The starting design is a 121-residue nanobody modelled against the ribonuclease VapC from Nitrosomonadales. Every structure and binding effect described here is computed rather than measured.

Target: MLLIDTDIIIDAGRGDVQAKEFLGQVAAQHILAISTITRLELLAGCRNLREWNLTQIAVRQFTELELTTEISRIAVTLFEHYRLSHGIALADGLIAATALSNGIPLVSKNQRHFRFIENLNLLPYPPTP

Starting nanobody: QVQLQESGGGLVQAGGSLRLSCTYSGQTSDITAFGWFRQAPGKERETVATIVVKNGNTQYADAVKGRFTISRDNAKDTVYLEMNSLKPEDTAVYYCASDSSSRGGKYSNNWGQGTQVTVSS

The two are predicted to dock like this:
């Protein structure tokens, strides 16, 4: 199972060739997941009902990993460790906590937002051989 | 490598129940998740249910919530899909899949050959 960060999904929705090719390749071969935070971030970016409906259709193609008590506790721990030192953002902390709680790799365009997090299995993007 | 074998498909009347089994073997220590997928004729393969190995958390497609249950018996090396209140639109080939991940970012998946489920009206 791969946890896909919001940024890759936004890029694919905007027609970015690299993001579309990546998601197409991994969707055929892997279980793709998103955090509930990713769904909320995508919905928050919608300007009208058409975009809202298209976003809801797109996110149904992913397995959604809901927030749990454990994810909440891990996110607080990540903030205590990294907020002042690295400026970890709220959404990034919750997404990283989702990956850690489920023991699955995270894929993100914004590698520098996550690479400082201990024990996070952050996969490269773009993929390397 | 992980080997997956599905069983338990067949013909059932609408409103009926069926249990699919997926036996797994091989390099199973790196498996992070299992899933059940389905593909109806002329449609793309879609996720039905998933189970996370680390914590046992389950996720379901909206179309099957409350009717289907994914479970894992690690003692029998088997993943199940309990299907209740079956509808004609549940007719598909059902696939079991596993995803594996190791340290260093190596990532792989494996698929079973599929089992046919047919729900008559």
């Amino acid at each position: 199972m791969l946890l896909i960060d919001t940024d890759i999904i936004i890029d694919a929705g905007r027609g970015d060739v690299q993001a579309k090719e990546f998601l197409g390749q991994v969707a055929a071969q892997h279980i793709l997941a998103i955090s509930t935070i990713t769904r909320l971030e995508l919905l928050a970016g919608c300007r009208n009902l058409r975009e809202w409906n298209l976003t809801q259709i797109a996110v149904r193609q992913f397995t959604e990993l809901e927030l749990t008590t454990e994810i909440s506790r891990i996110a607080v721990t990540l903030f205590e460790h990294y907020r002042l030192s690295h400026g970890i953002a709220l959404a990034d902390g919750l997404i990283a906590a989702t990956a850690l709680s489920n023991g699955i790799p995270l894929v993100s365009k914004n590698q520098r937002h996550f690479r400082f997090i201990e024990n996070l299995n952050l996969l490269p993007y773009p993929p390397t051989p | 490598q992980v080997q997956l074998q599905e069983s338990g498909g067949g013909l059932v009347q609408a409103g009926g129940s069926l249990r699919l089994s997926c036996t797994y073997s091989g390099q199973t220590s790196d498996i992070t998740a299992f899933g059940w997928f389905r593909q109806a004729p002329g449609k793309e393969r879609e996720t039905v249910a998933t189970i996370v190995v680390k914590n046992g958390n389950t996720q379901y497609a909206d179309a099957v919530k409350g009717r289907f249950t994914i479970s894992r018996d690690n003692a029998k090396d088997t993943v199940y899909l309990e299907m209740n209140s079956l509808k004609p639109e549940d007719t598909a080939v059902y696939y079991c899949a596993s995803d594996s991940s190791s340290r260093g970012g190596k990532y792989s998946n494996n698929w079973g050959q599929g089992t046919q489920v047919t729900v008559s009206s």

Numbering is sequential along each chain and follows no antibody scheme. All three of the nanobody's binding loops, the CDRs, meet at target Met1. CDR2 also reaches target Thr63, Leu65 and the helical stretch from Leu100 to Asn102, while CDR3 lies along target Gln29 to Ile31 and beside Pro105. Phe37 of the nanobody framework rests on target Ile31. Each candidate makes one mutation in the parent, the best nanobody so far, and is compared with it.

Asp99 in CDR3 hydrogen-bonds to the backbone of target Met1 and Ile31 and lies against both, as well as His30. Would ordering D99H give me a better binder?

Prediction: No, a far worse one. No reliable binding pose emerges, perhaps because the bulkier ring cannot reproduce the carboxylate's hydrogen bonds.

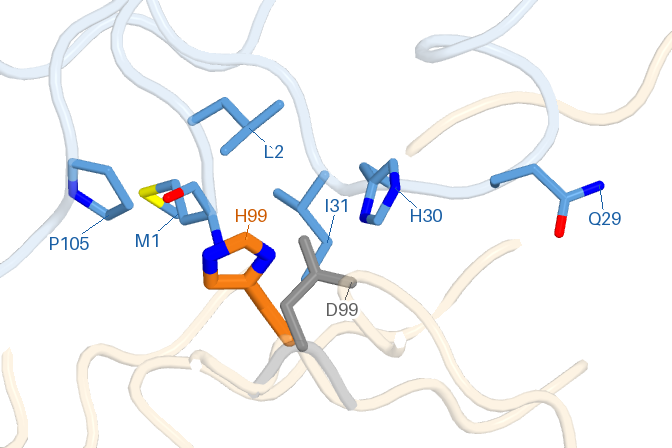
D99H overlaid on the parent's pose, with the old side chain gray, the new one orange, and target residues including Met1, His30 and Ile31 blue. Throughout, dashed lines are the polar contacts of just the one model drawn; a bond that most other predictions lack is treated as absent in the text.

Binder Ser101 touches target Pro105 and hydrogen-bonds to Asn121. Does S101K strengthen, weaken or preserve binding?

Prediction: It weakens binding greatly, by this estimate. The nanobody's placement becomes uncertain, and a long, charged lysine may not fit here.

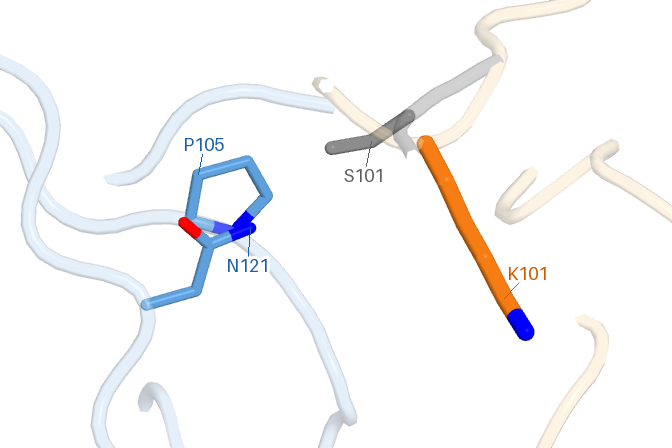
S101K overlaid on the parent's pose, with target Pro105 and Asn121.

Gly35 in CDR1 only grazes target Ile31. Does G35T weaken binding?

Prediction: Yes, severely. The candidate has no dependable pose, possibly because there is too little room for a branched side chain.

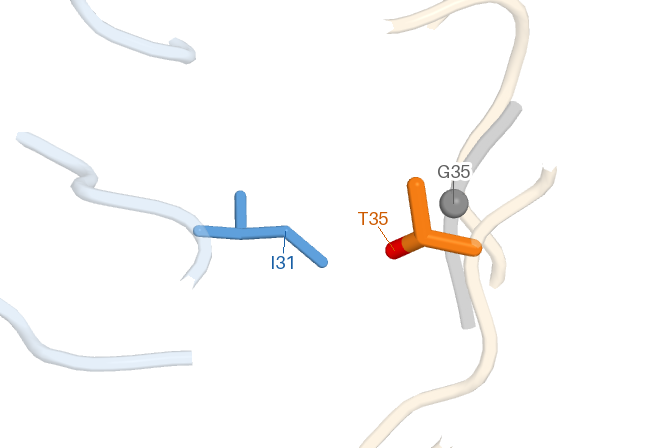
G35T beside target Ile31.

Ala33 in CDR1 rests against target Met1. Would A33G be a step backward?

Prediction: Yes, a large one. No convincing complex results. Losing the methyl group probably removes a useful nonpolar contact and may loosen the loop.

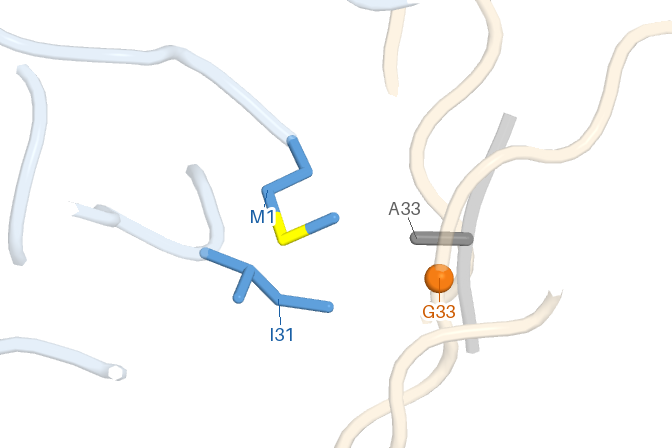
A33G with target Met1 and Ile31.

Gly104 in CDR3 has no lasting contact with the target. Is binding enhanced by G104D?

Prediction: Yes, enhanced, and this candidate becomes the parent. Aspartate makes no consistent contact either, and binder Tyr107 leaves target Pro105, so the contacts do not explain the gain.

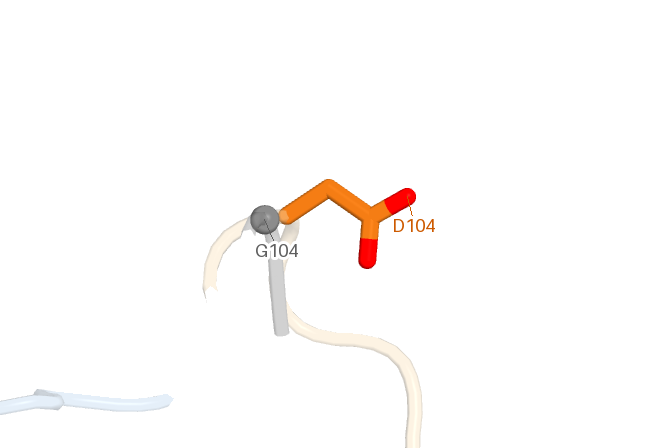
G104D, with no target residue near enough to draw.

Asn109 in CDR3 hydrogen-bonds to the backbone of target Gln29 and touches both Gln29 and His30. Good or bad for binding: N109S?

Prediction: Very good, and N109S joins G104D in the parent. Serine keeps the hydrogen bond and the His30 contact, while framework Trp111 now lies against target Gln29 and bonds to its backbone. The shorter side chain may let the tryptophan approach.

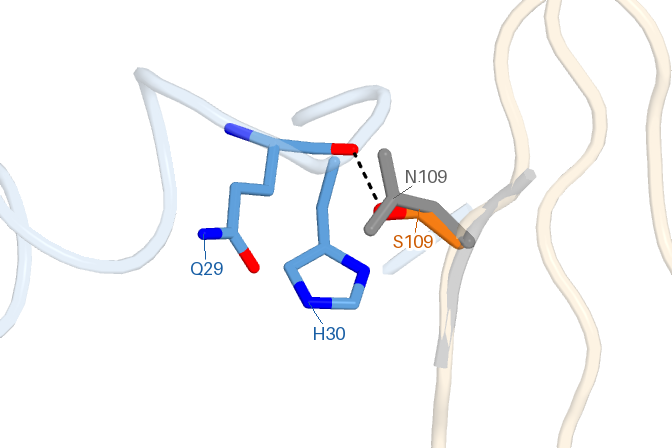
N109S with target Gln29 and His30.

Binder Ser101 still sits against target Pro105. Would ordering S101V give me a better binder than the parent?

Prediction: No, a roughly equivalent one, so serine stays. Valine keeps the Pro105 contact, and binder Tyr107 picks up target Val26, Pro127 and Thr128 without evident benefit. Given the lysine result, compactness seems to matter more than polarity here.

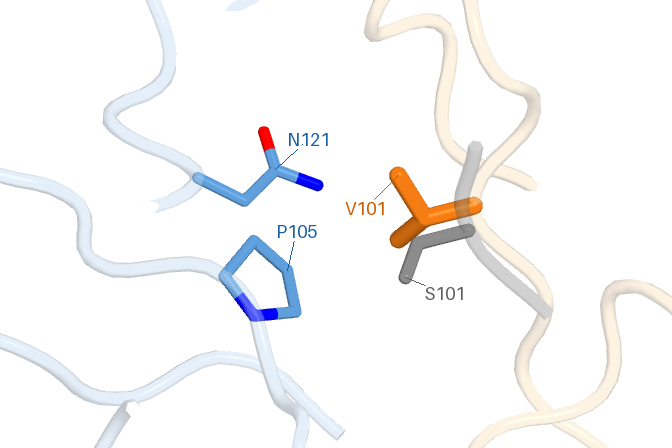
S101V with target Pro105 and Asn121.

Gln59 in CDR2 lies against target Thr63 and Leu65. What is the best estimate for Q59R: stronger, weaker or preserved binding?

Prediction: About preserved, and the parent is unchanged. The pose shifts, with arginine bonding to the backbone of target Arg60 and Gln61 and touching Gln61, Phe62 and Thr63. Binder Ala33, Thr50 and Val52 gain contacts with target Ile31, Thr63 and Leu65, respectively. However, binder Val52 and Lys54 leave target Asn102, and Lys54 loses its bond to target Leu100. The gains and losses may cancel.

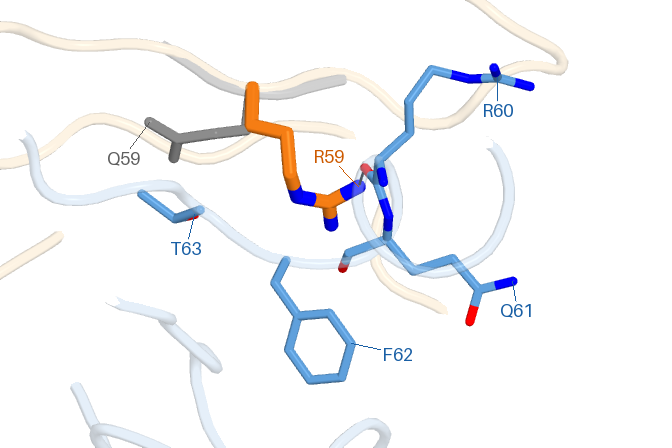
Q59R with target Arg60 to Thr63, the parent overlaid on the new pose.

Binder Gly35 has only a glancing contact with target Ile31. Does G35L weaken binding?

Prediction: Yes, by a wide margin. Leucine reaches Ile31, but binder Phe37 loses its own contact there. Binder Ser109 also leaves target His30, and Trp111 loses its bond to target Gln29. As with threonine, added bulk appears to disturb a close fit.

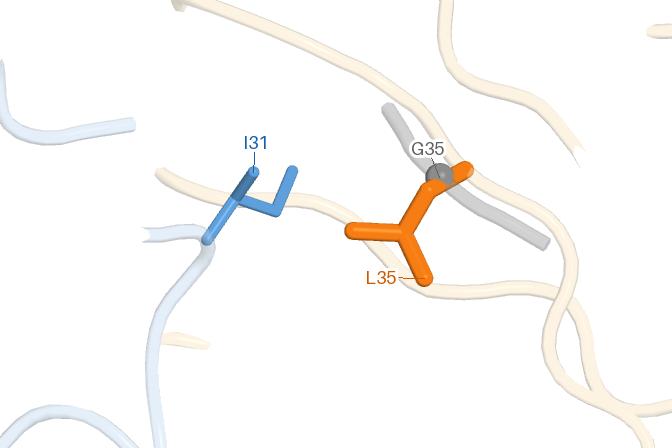
G35L beside target Ile31.

Binder Asp99 now hydrogen-bonds to target His30 as well as to the Met1 and Ile31 backbone. Would D99Y be a step backward?

Prediction: Yes, binding worsens sharply. The nanobody cannot be placed with confidence. A large, neutral ring probably cannot substitute for a compact hydrogen-bond acceptor.

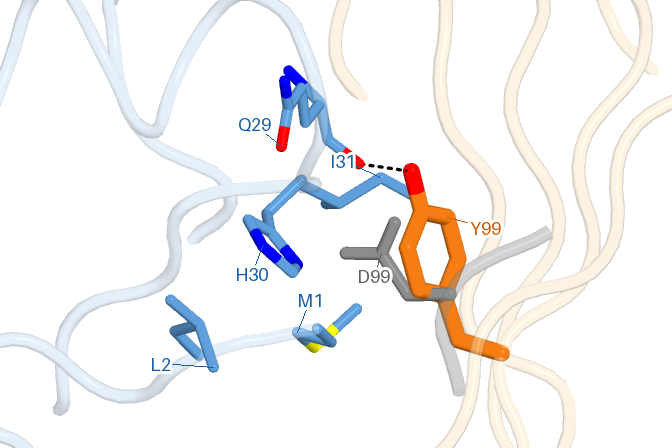
D99Y with target Met1, Leu2 and Gln29 to Ile31.

Phe34 in CDR1 just brushes target Ile31. Is binding enhanced by F34G?

Prediction: No, greatly diminished. The faint contact persists, but binder Asp99 loses its bond to target His30. This position usually faces a nanobody's core, so the ring may support the binding loops from within.

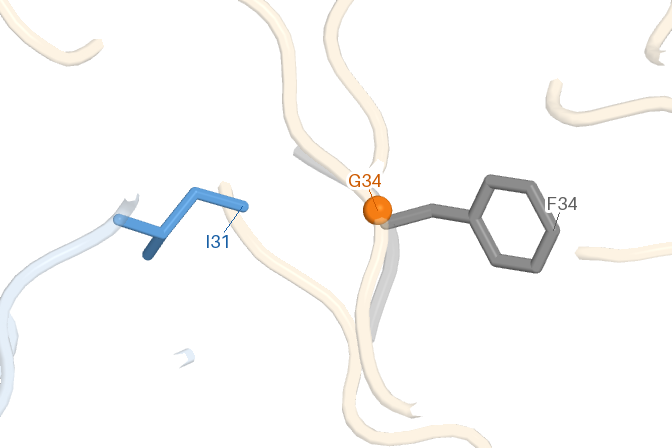
F34G near target Ile31.

Tyr107 in CDR3 nestles against target Leu2, His30 and Leu123. Good or bad for binding: Y107H?

Prediction: Very bad. Histidine keeps those contacts and adds target Pro105, yet the hydrogen bonds from binder Asp99 to target His30 and from binder Trp111 to target Gln29 disappear. Tyrosine's larger ring may help hold this region in alignment.

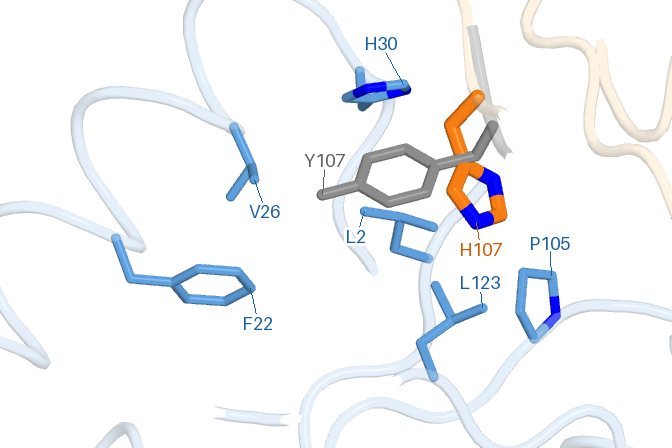
Y107H among target Leu2, Phe22, Val26, His30, Pro105 and Leu123.

Thr50 in CDR2 leans on target Ile31. Would ordering T50Q give me a better binder?

Prediction: No, a much worse one, with no trustworthy pose. A longer, polar amide probably fits poorly beside the nonpolar isoleucine.

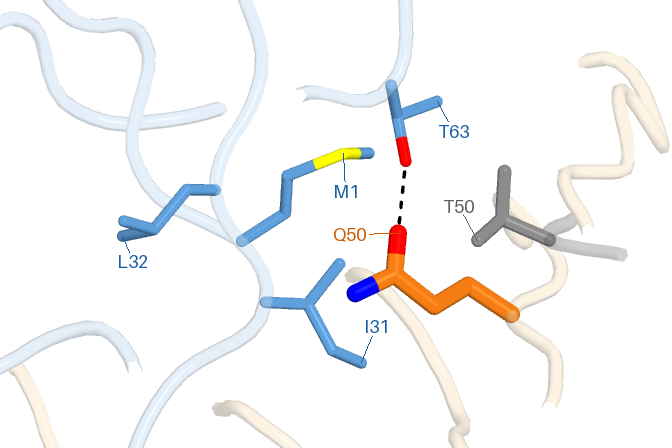
T50Q with target Met1, Ile31, Leu32 and Thr63.

Binder Asp104 has no persistent partner on the target. Does the reversion D104G strengthen, weaken or preserve binding?

Prediction: It weakens binding, by this estimate, so aspartate stays. Glycine finds no partner either. Binder Ser101 regains its bond to target Asn121, while binder Asp99 loses its bond to target His30. Asp104 may act indirectly, perhaps by restraining CDR3.

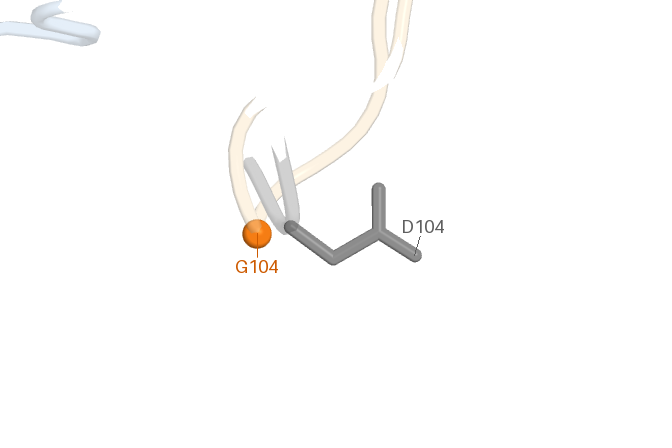
D104G, with no target residue within drawing range.

Thr32 in CDR1 hydrogen-bonds to the backbone of target Met1. Does T32Q weaken binding?

Prediction: No, binding looks about the same, and threonine is retained. Glutamine preserves the bond and settles against target Met1 and Ile104, while binder Ser109 loses contact with target His30, which may offset any gain.

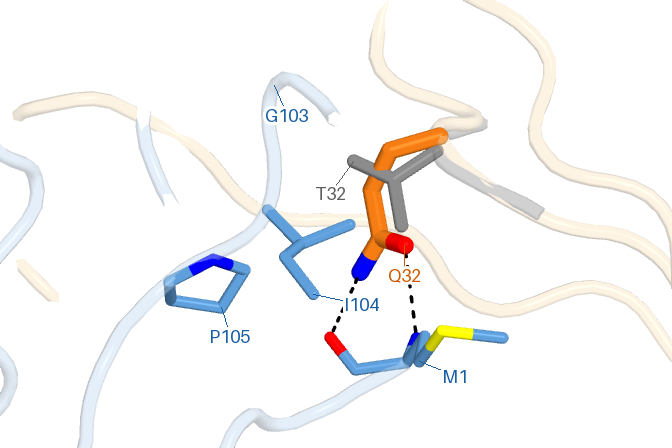
T32Q with target Met1, Gly103, Ile104 and Pro105.

Binder Ser102 uses its backbone to hydrogen-bond to target Asn121. Would S102T be a step backward?

Prediction: No, a step forward, and the parent takes on this mutation. The bond is unchanged, so the contacts offer no explanation. Threonine's branching might steady the loop.

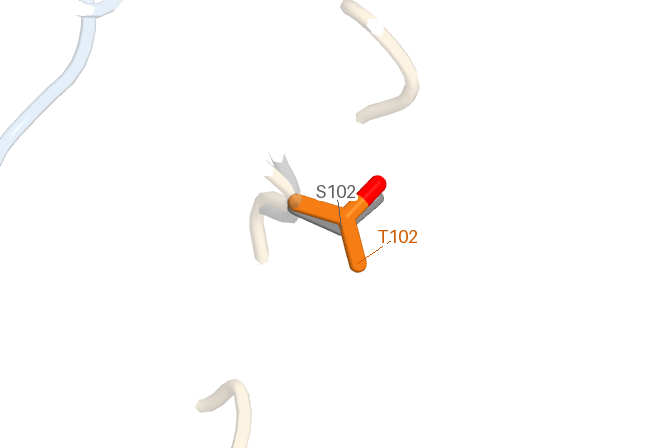
S102T, with no target residue close enough to show.

Binder Asp99 remains hydrogen-bonded to target Met1, His30 and Ile31. Is binding enhanced by D99L?

Prediction: No, strongly diminished, and the pose is unresolved. Leucine branches like aspartate but its side chain cannot form hydrogen bonds, suggesting that shape alone is insufficient.

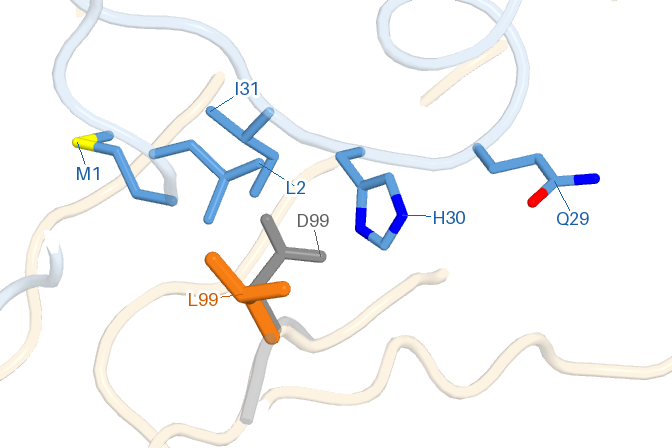
D99L with target Met1, Leu2 and Gln29 to Ile31.

The same aspartate places a negative charge beside target Met1, His30 and Ile31. Good or bad for binding: D99K?

Prediction: Very bad, with no credible placement on the target. Lysine is long and positive, and its amine donates hydrogen bonds where the site appears to need a short, negative acceptor.

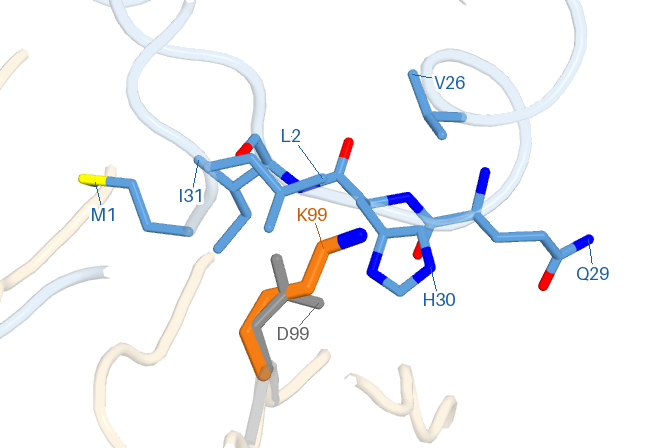
D99K overlaid on the parent's pose, with target residues including Met1, His30 and Ile31.

The best design overall carries G104D, N109S and S102T. It has a confidently modelled interface and is predicted to bind far better than the starting nanobody.

Final nanobody: QVQLQESGGGLVQAGGSLRLSCTYSGQTSDITAFGWFRQAPGKERETVATIVVKNGNTQYADAVKGRFTISRDNAKDTVYLEMNSLKPEDTAVYYCASDSSTRDGKYSSNWGQGTQVTVSS

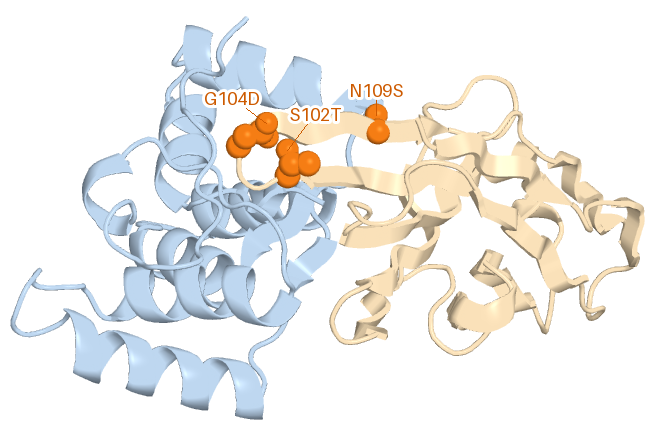
The final complex, with the target pale blue, the nanobody pale orange, and the side chains from G104D, N109S and S102T as orange spheres.

Against this target, the predictions favor a nanobody that fits closely around target Met1 and Gln29 to Ile31. Binder Asp99 supplies the central hydrogen bonds, and histidine, tyrosine, leucine and lysine all fare far worse there. Around it, the preferred binder residues are a small nonpolar Ala33, a compact Thr50, a broad aromatic Tyr107 and a short Ser109 that seems to let Trp111 reach the target. Asp104 and Thr102 in CDR3 also help, apparently indirectly.

The predictions argue against bulk at binder position 35, near where Phe37 meets target Ile31, against lysine at 101, and against removing the Phe34 ring, however little of the target it touches. T32Q, Q59R and S101V are tolerated, but their new contacts bring no expected gain. What this surface appears to reward most is a snug fit that keeps the hydrogen bonds from binder Asp99 and Trp111 intact.